# Editing a minibinder against a YbjN domain-containing protein

The target is a YbjN domain-containing protein from Desulfovibrionaceae.

Target sequence: MTIEQIFQLLQAEGYLPRLDDDGDIVFKAQGRHVFASAQEDDPDFMRFFLDLYIDAGETSKAALLQAANHAQRKLKCVKSMLLRSDEDGFLIRLSVELFTDMATLSRCATRCIDILCTATHSVQKSITNDEQD

Starting binder: DDDDDDRRRGRRSERERDERRARRYGPGNSLYSREADALGEFESLRNLSGGERERRIREILALQFNDVDPEDVRDFMELFP

This is the structural model for those sequences.
């Protein structure tokens, strides 16, 4: 599948996608910026993802990684990556990565996006539950 | 020069792309953004009774989770008042 096909699918589902400077799709879902990407040299693969910024004072690195691991265990298809960790805070990516086609994606795209948003909530809840130091 | 064309198609350094996205969108995607808590399915769950709300949460979680246990349901009941 191509980025153009995914873009048209998202429009048909009622999102307001646009292309960013890198040629990826960006749109808002449930108050968050979500991205979709495809690979020309692997047309069976696509991903939805979002990046979360967490201030250093809101949690520890250990608590964040435990929360992210819990979300991956509980939710279908979720992968997490710590992209940055420094004195100012953390940047974590949550993604749903799929080997799929347009027919299947048409049936499940909204669920994939909902899963990403639920994963964000799961991370937030897990961090709140682990704030007992 | 050809490397610039490949870069525009998103094939060069994924790390560079990750850092640009983090700068552009990271602050707006704070973990505790109030926009993420607004509207949509939150409204429909608020209008359900405890039993109906619980059943609907179980249905939603079954579509999204590998396994749904009672703690998951309780956690989401608290989040969708």
């Amino acid at each position: 599948m191509t980025i153009e096909q995914i873009f048209q699918l998202l429009q048909a589902e009622g999102y307001l996608p646009r292309l960013d400077d890198d040629g990826d799709i960006v749109f808002k879902a449930q108050g968050r910026h979500v991205f979709a990407s495809a690979q020309e040299d692997d047309p069976d693969f696509m991903r939805f993802f979002l990046d979360l910024y967490i201030d250093a004072g809101e949690t520890s690195k250990a608590a964040l990684l435990q929360a992210a691991n819990h979300a991956q265990r509980k939710l279908k298809c979720v992968k997490s990556m710590l992209l940055r960790s420094d004195e100012d805070g953390f940047l974590i990516r949550l993604s749903v990565e799929l080997f799929t086609d347009m027919a299947t994606l048409s049936r499940c795209a909204t669920r994939c996006i909902d899963i990403l948003c639920t994963a964000t909530h799961s991370v937030q809840k897990s961090i709140t539950n682990d704030e007992q130091d | 020069d050809d490397d610039d064309d490949d870069r525009r198609r998103g094939r060069r350094s994924e790390r560079e792309r990750d850092e640009r996205r983090a700068r552009r969108y990271g602050p707006g995607n704070s973990l505790y953004s109030r926009e993420a808590d607004a509207l949509g399915e939150f409204e429909s769950l608020r209008n359900l009774s405890g039993g109906e709300r619980e059943r609907r949460i179980r249905e939603i979680l079954a579509l999204q989770f590998n396994d749904v246990d009672p703690e998951d349901v309780r956690d989401f009941m608290e989040l969708f008042p």

All structures and outcomes here come from computational prediction, and none has been measured.

## The binder's first helix and the loop after it

The first candidate puts lysine in place of the binder's Arg11, which has no steady target contact, and alanine in place of Asn29, which hydrogen bonds to the backbone of target His33, Asp51 and Tyr53. It is expected to bind more weakly, so the starting sequence remains the working design. No reliable pose emerges. Losing the asparagine's hydrogen bonds is the likelier cause, though neither edit is tried alone.

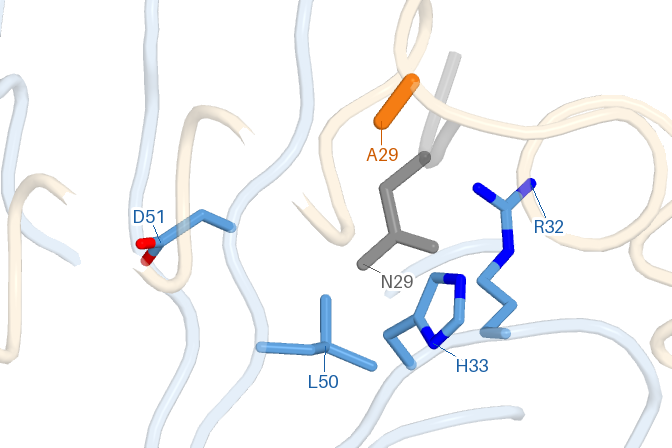
Alanine in place of Asn29, overlaid on the earlier pose near target His33 and Asp51, with the old side chain gray, the new one orange and target residues blue. Throughout, dashed lines are the polar contacts of just the one model drawn; a bond that most other predictions lack is treated as absent in the text.

Next come arginine in place of Gly26, which grazes target Tyr53, and leucine in place of Ala36, which rests against target Arg32. The pair is expected to reduce affinity sharply and is dropped. The complex cannot be placed with confidence; perhaps one of these sites lacks room for a larger residue.

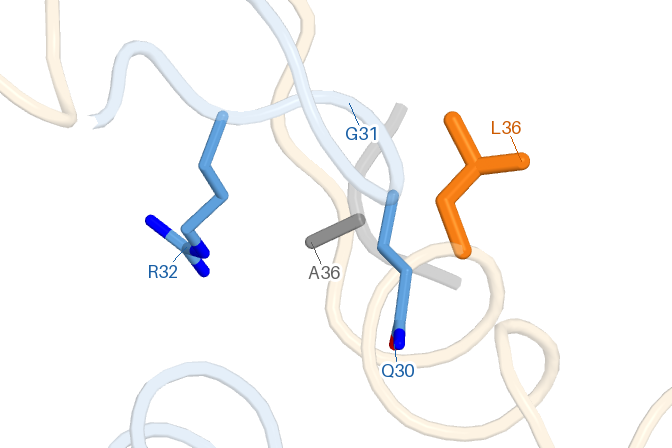
Leucine in place of Ala36, overlaid on the earlier pose near target Gln30, Gly31 and Arg32.

Tryptophan in place of Glu35 alters a residue that forms a salt bridge with target Lys28 and lies against Gly31. A much weaker binder is expected, and the edit is discarded. The pose is again uncertain, but trading a charge pair for a bulky neutral ring is a plausible cause.

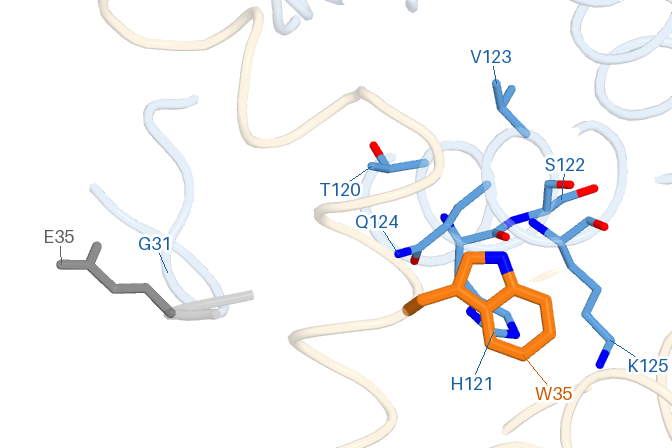
Tryptophan in place of Glu35, overlaid on the earlier pose near target Gly31, His121 and Gln124.

Binder Ala22 only brushes target Arg84. Arginine in place of Ala22 is expected to enhance affinity and enters the working design. Its long side chain reaches target Tyr53, which probably helps. Nearby salt bridges also shift: binder Asp18 switches from target Arg93 to Arg84, while binder Arg20 and Arg21 pick up target Asp21 and Asp22, respectively.

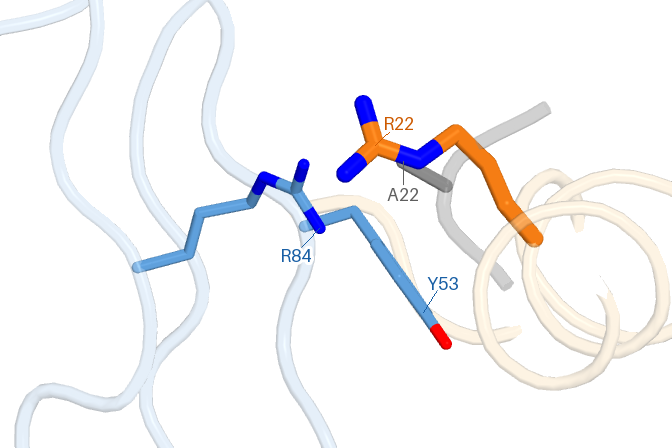
Arginine in place of Ala22 near target Tyr53 and Arg84, with the old binder overlaid on the new pose.

## Around binder positions 28 to 38

Binder Leu31 nestles among target Leu52, Ile54, Gln124 and Ile127, whereas Ala38 scarcely meets target Gln30. With alanine in place of Leu31 and glutamate in place of Ala38, affinity is expected to fall, and neither is kept. Glu38 leans on Gln30, but Ala31 merely skims target His33. Vacating a largely hydrophobic patch may be the main cost.

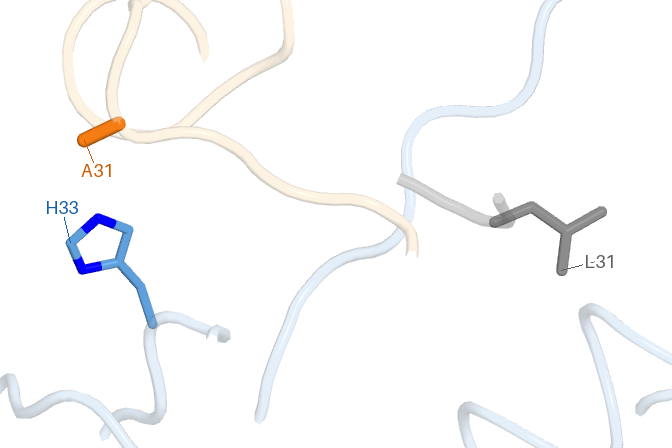
Alanine in place of Leu31 near target His33, with the old binder overlaid on the new pose.

Another candidate combines alanine in place of Leu31 with tyrosine in place of Phe65, which sits against target Lys74 and Leu75. It is expected to be a weaker binder and is set aside. Tyr65 keeps those neighbors, while Ala31 retains only its backbone bond to target Tyr53. The missing leucine is again the natural suspect.

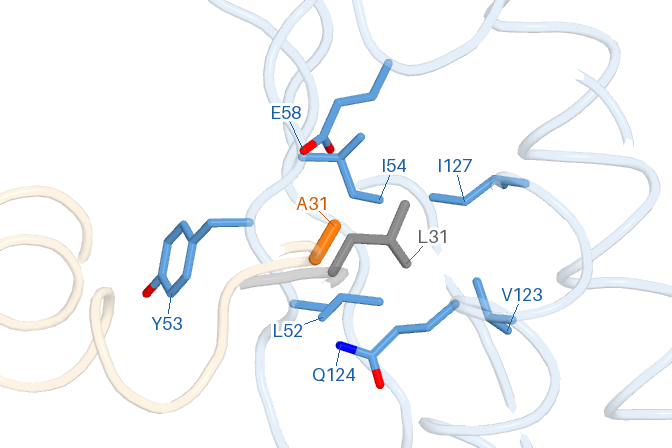
Alanine in place of Leu31 beside target Leu52, Ile54 and Ile127.

Asparagine in place of Tyr32 replaces a ring that contacts target Glu58 and Gln124. Expected affinity is about the same, so tyrosine stays. Asn32 hydrogen bonds to both partners, suggesting that this polar patch accepts either kind of contact.

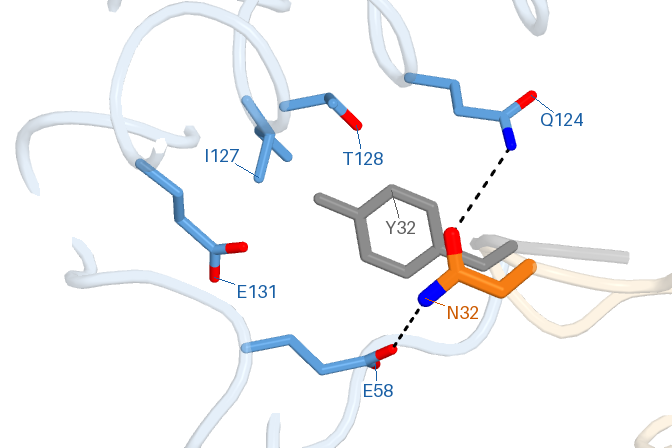
Asparagine in place of Tyr32 beside target Glu58 and Gln124.

Now serine goes in place of Gly28, whose backbone bonds to target Arg32, and proline in place of Ala38, at the fringe of target Gln30. The result is expected to be a stronger binder and becomes the working design. Ser28 keeps the backbone bond and adds a hydrogen bond to target Lys28. Pro38 makes only glancing contact, but binder Asp37 now settles against Gln30. The new hydroxyl, a stiffer loop or both could be responsible.

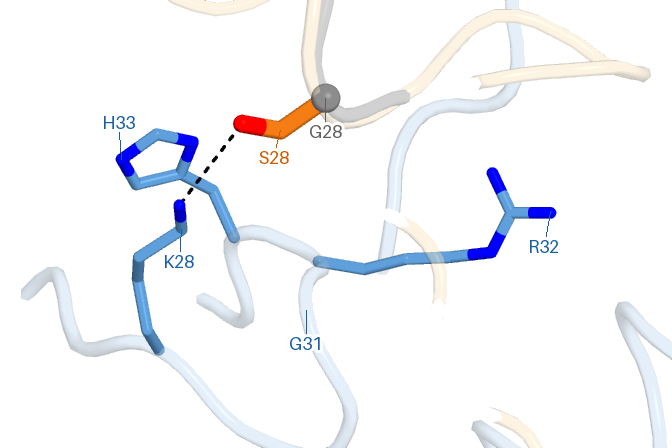
Serine in place of Gly28 beside target Lys28 and Arg32.

## Facing the target's strands and helices

Binder Tyr25 covers target Val26, His33 and Phe35, and Asn66 hydrogen bonds to the target backbone from Arg73 to Leu75. Tryptophan in place of Tyr25, with leucine in place of Asn66, is expected to reduce affinity greatly, and both are left out. Trp25 touches the same residues, while Leu66 loses the bonds to Arg73 and Leu75. That loss or the larger ring's fit could be to blame.

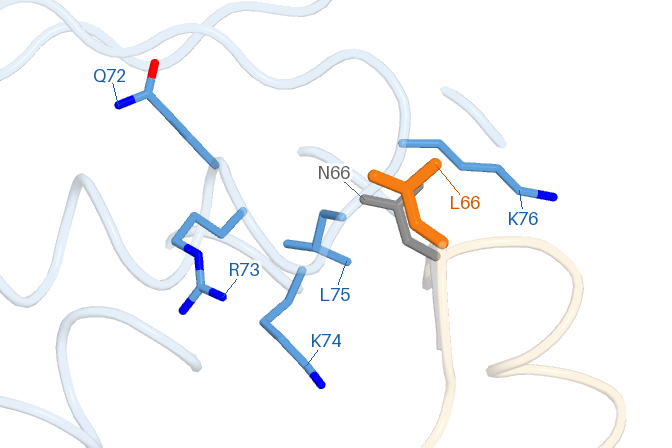
Leucine in place of Asn66 beside target Arg73, Lys74, Leu75 and Lys76.

The next edits are leucine in place of Ala36, now only loosely near target Gln30 to Arg32, and tryptophan in place of Gln64, which contacts target Asp114 and Ile115 and hydrogen bonds to Thr118. Far weaker binding is expected, so the working design stands. Trp64 adds contact with target Arg111 but loses the Thr118 bond, Leu36 finds little to touch, and binder residues 28, 30 and 31 all lose their backbone bonds to Arg32. The added bulk may push that loop out of position.

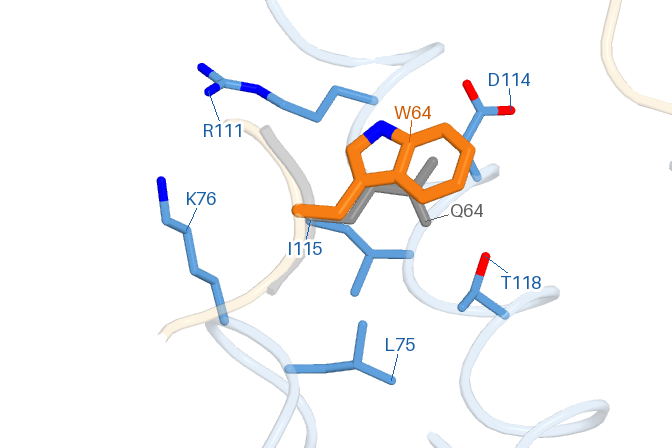
Tryptophan in place of Gln64 beside target Arg111, Asp114, Ile115 and Thr118.

Tryptophan in place of Ser30 comes with tyrosine in place of Asp75. The serine's backbone bonds to target Arg32, and the aspartate pairs with target Lys125. This candidate is expected to be a much weaker binder and goes no further. Trp30 occupies the patch that Leu31 used, and binder Asn29 loses its backbone bond to target Tyr53, suggesting a displaced loop. Tyr75 bonds to target His121 but gives up the salt bridge, which may also matter.

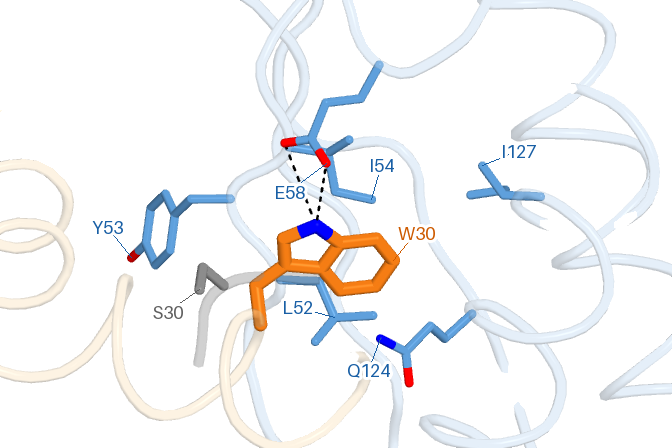
Tryptophan in place of Ser30 beside target Leu52, Ile54, Glu58 and Ile127.

In the working design, Arg22 lies on target Tyr53 and forms a salt bridge with Asp55. Lysine in place of Arg22 is expected to leave affinity essentially unchanged, and arginine is retained. Lys22 still lies on Tyr53 without the salt bridge, so reaching the ring seems more important than the charge pair.

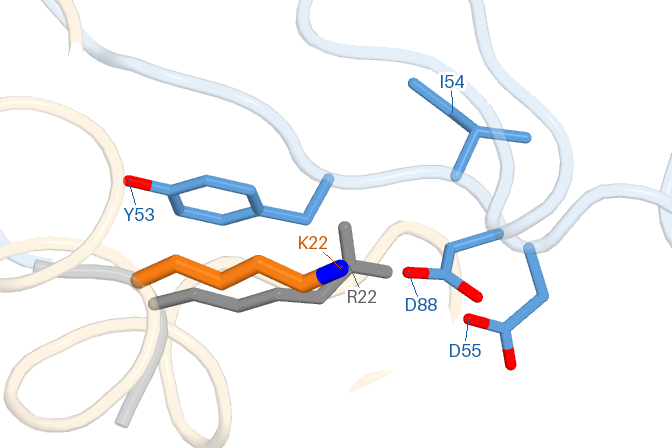
Lysine in place of Arg22 beside target Tyr53 and Asp55.

Lysine in place of Arg17, which touches target Asp22, is also a swap between basic residues. No real change in affinity is expected, and Arg17 stays. Lysine makes the same contact, so either residue appears to suit this acidic spot.

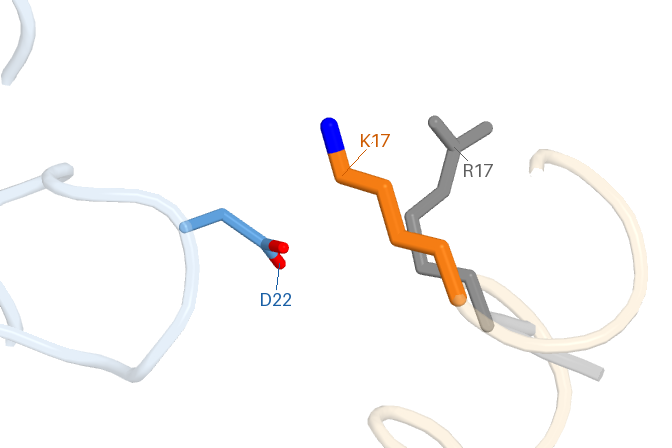
Lysine in place of Arg17 beside target Asp22.

Valine in place of Leu31 is paired with methionine in place of Phe65. The leucine contacts target Ile54, Gln124 and Ile127, and the phenylalanine contacts target Lys74, Leu75 and Thr118. Together the edits are expected to reduce affinity, and the candidate is dropped. Val31 touches target Leu52 but no longer reaches Ile127, and Met65 loses Thr118. A shorter residue at 31 may again be the problem.

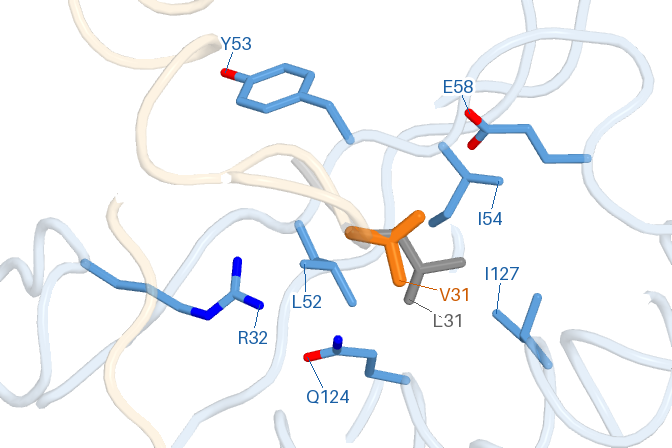
Valine in place of Leu31 beside target Leu52, Ile54, Gln124 and Ile127.

## Charged and polar contacts around the interface

Binder Glu41 sits against target Asp114, acid beside acid. Glutamine in place of Glu41, together with methionine in place of Phe65, is expected to enhance affinity, and both join the working design. Gln41 hydrogen bonds to target Thr118 and contacts Gln30 and Asp114, while Met65 stays on Lys74 and Leu75. Relief of charge repulsion is the likeliest explanation, though methionine's share is unresolved.

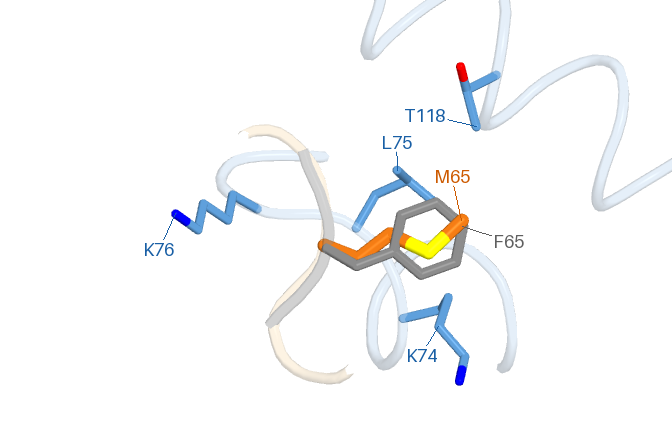
Methionine in place of Phe65 near target Lys74, Leu75 and Thr118.

Arginine in place of Asn66 changes a residue that now bonds to the backbone of target Arg73 and Lys74. Comparable affinity is expected, so asparagine remains. Arg66 keeps only the backbone-to-backbone bond with Lys74, implying that the Arg73 bond is dispensable.

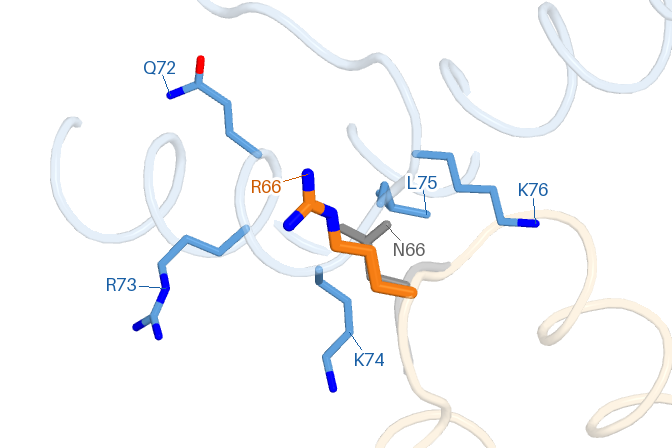
Arginine in place of Asn66 beside target Arg73 and Lys74.

Proline in place of Asp18 alters the helical residue that pairs with target Arg84. It is expected to reduce affinity severely and is not adopted. No dependable pose results. Proline cannot form the salt bridge and tends to break helices, and either could explain this.

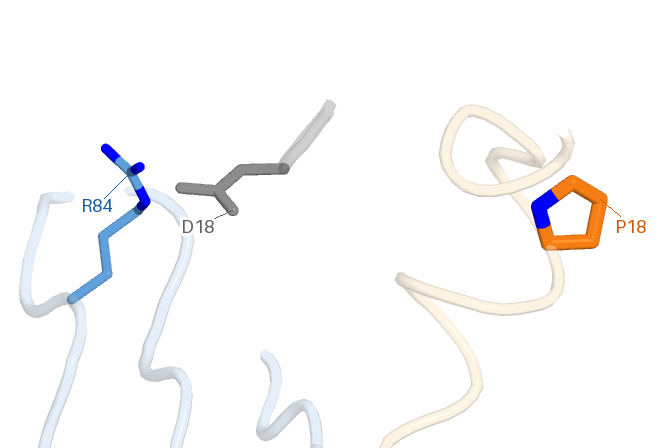
Proline in place of Asp18, overlaid on the earlier pose near target Arg84.

Isoleucine in place of Gln41, which bonds to target Thr118, accompanies serine in place of Asp72, which pairs with target Lys74. A weaker binder is expected, and the working design is unchanged. Ile41 touches only target Asp114. Ser72 hydrogen bonds to Lys74, but its salt bridge is gone, as is that of binder Asp69. Polar losses at either site could account for the decline.

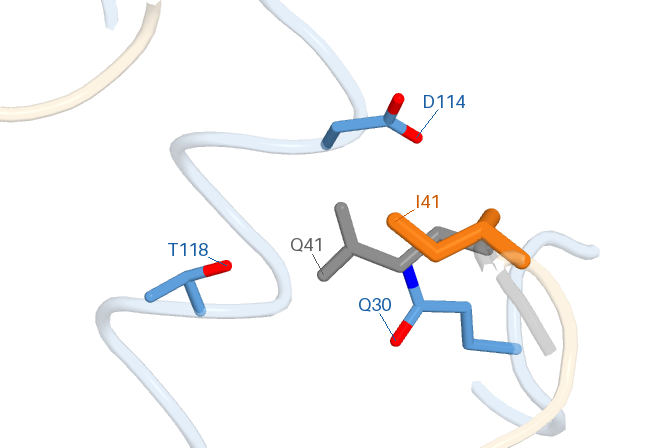
Isoleucine in place of Gln41 near target Gln30, Asp114 and Thr118.

## The interface as a whole

The best design carries Arg22, Ser28, Pro38, Gln41 and Met65. It has a confidently modelled interface and is expected to be a much stronger binder than the starting sequence.

Final binder: DDDDDDRRRGRRSERERDERRRRRYGPSNSLYSREADPLGQFESLRNLSGGERERRIREILALQMNDVDPEDVRDFMELFP

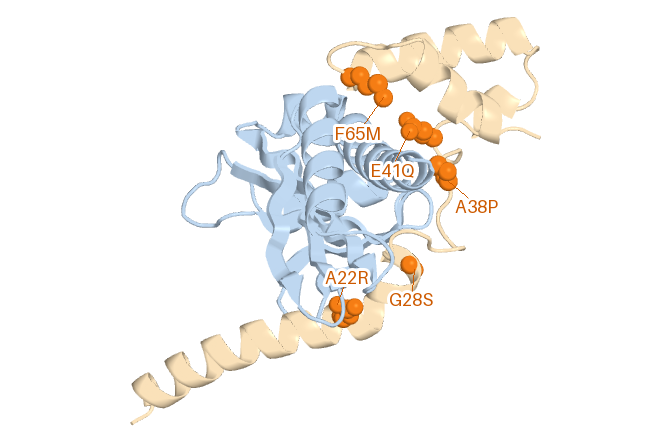
The final complex, with the target pale blue, the binder pale orange and the changed side chains as orange spheres.

The predictions favor a first helix with basic residues facing the target's acidic stretch from Asp20 to Asp24, aspartate at 18 for target Arg84, and arginine or lysine at 22 on target Tyr53. Binder Tyr25 covers the target's strands, and the segment after it does best with Ser28, Asn29 and Ser30 bonding around target Arg32 and Tyr53, leucine at 31 reaching Ile54 and Ile127, and glutamate at 35 for Lys28.

Along the target's helices, they favor neutral, polar glutamines at binder positions 41 and 64 near Asp114 and Thr118, and acidic residues at 69, 72 and 75 near the lysines. Binder positions 17, 32 and 66 tolerate some polar substitutions. Avoid proline at 18 and tryptophan at 35. On the less certain evidence of paired edits, also avoid shortening Leu31, putting an acid beside target Asp114, and adding bulk at binder positions 25, 26, 30, 36 or 64.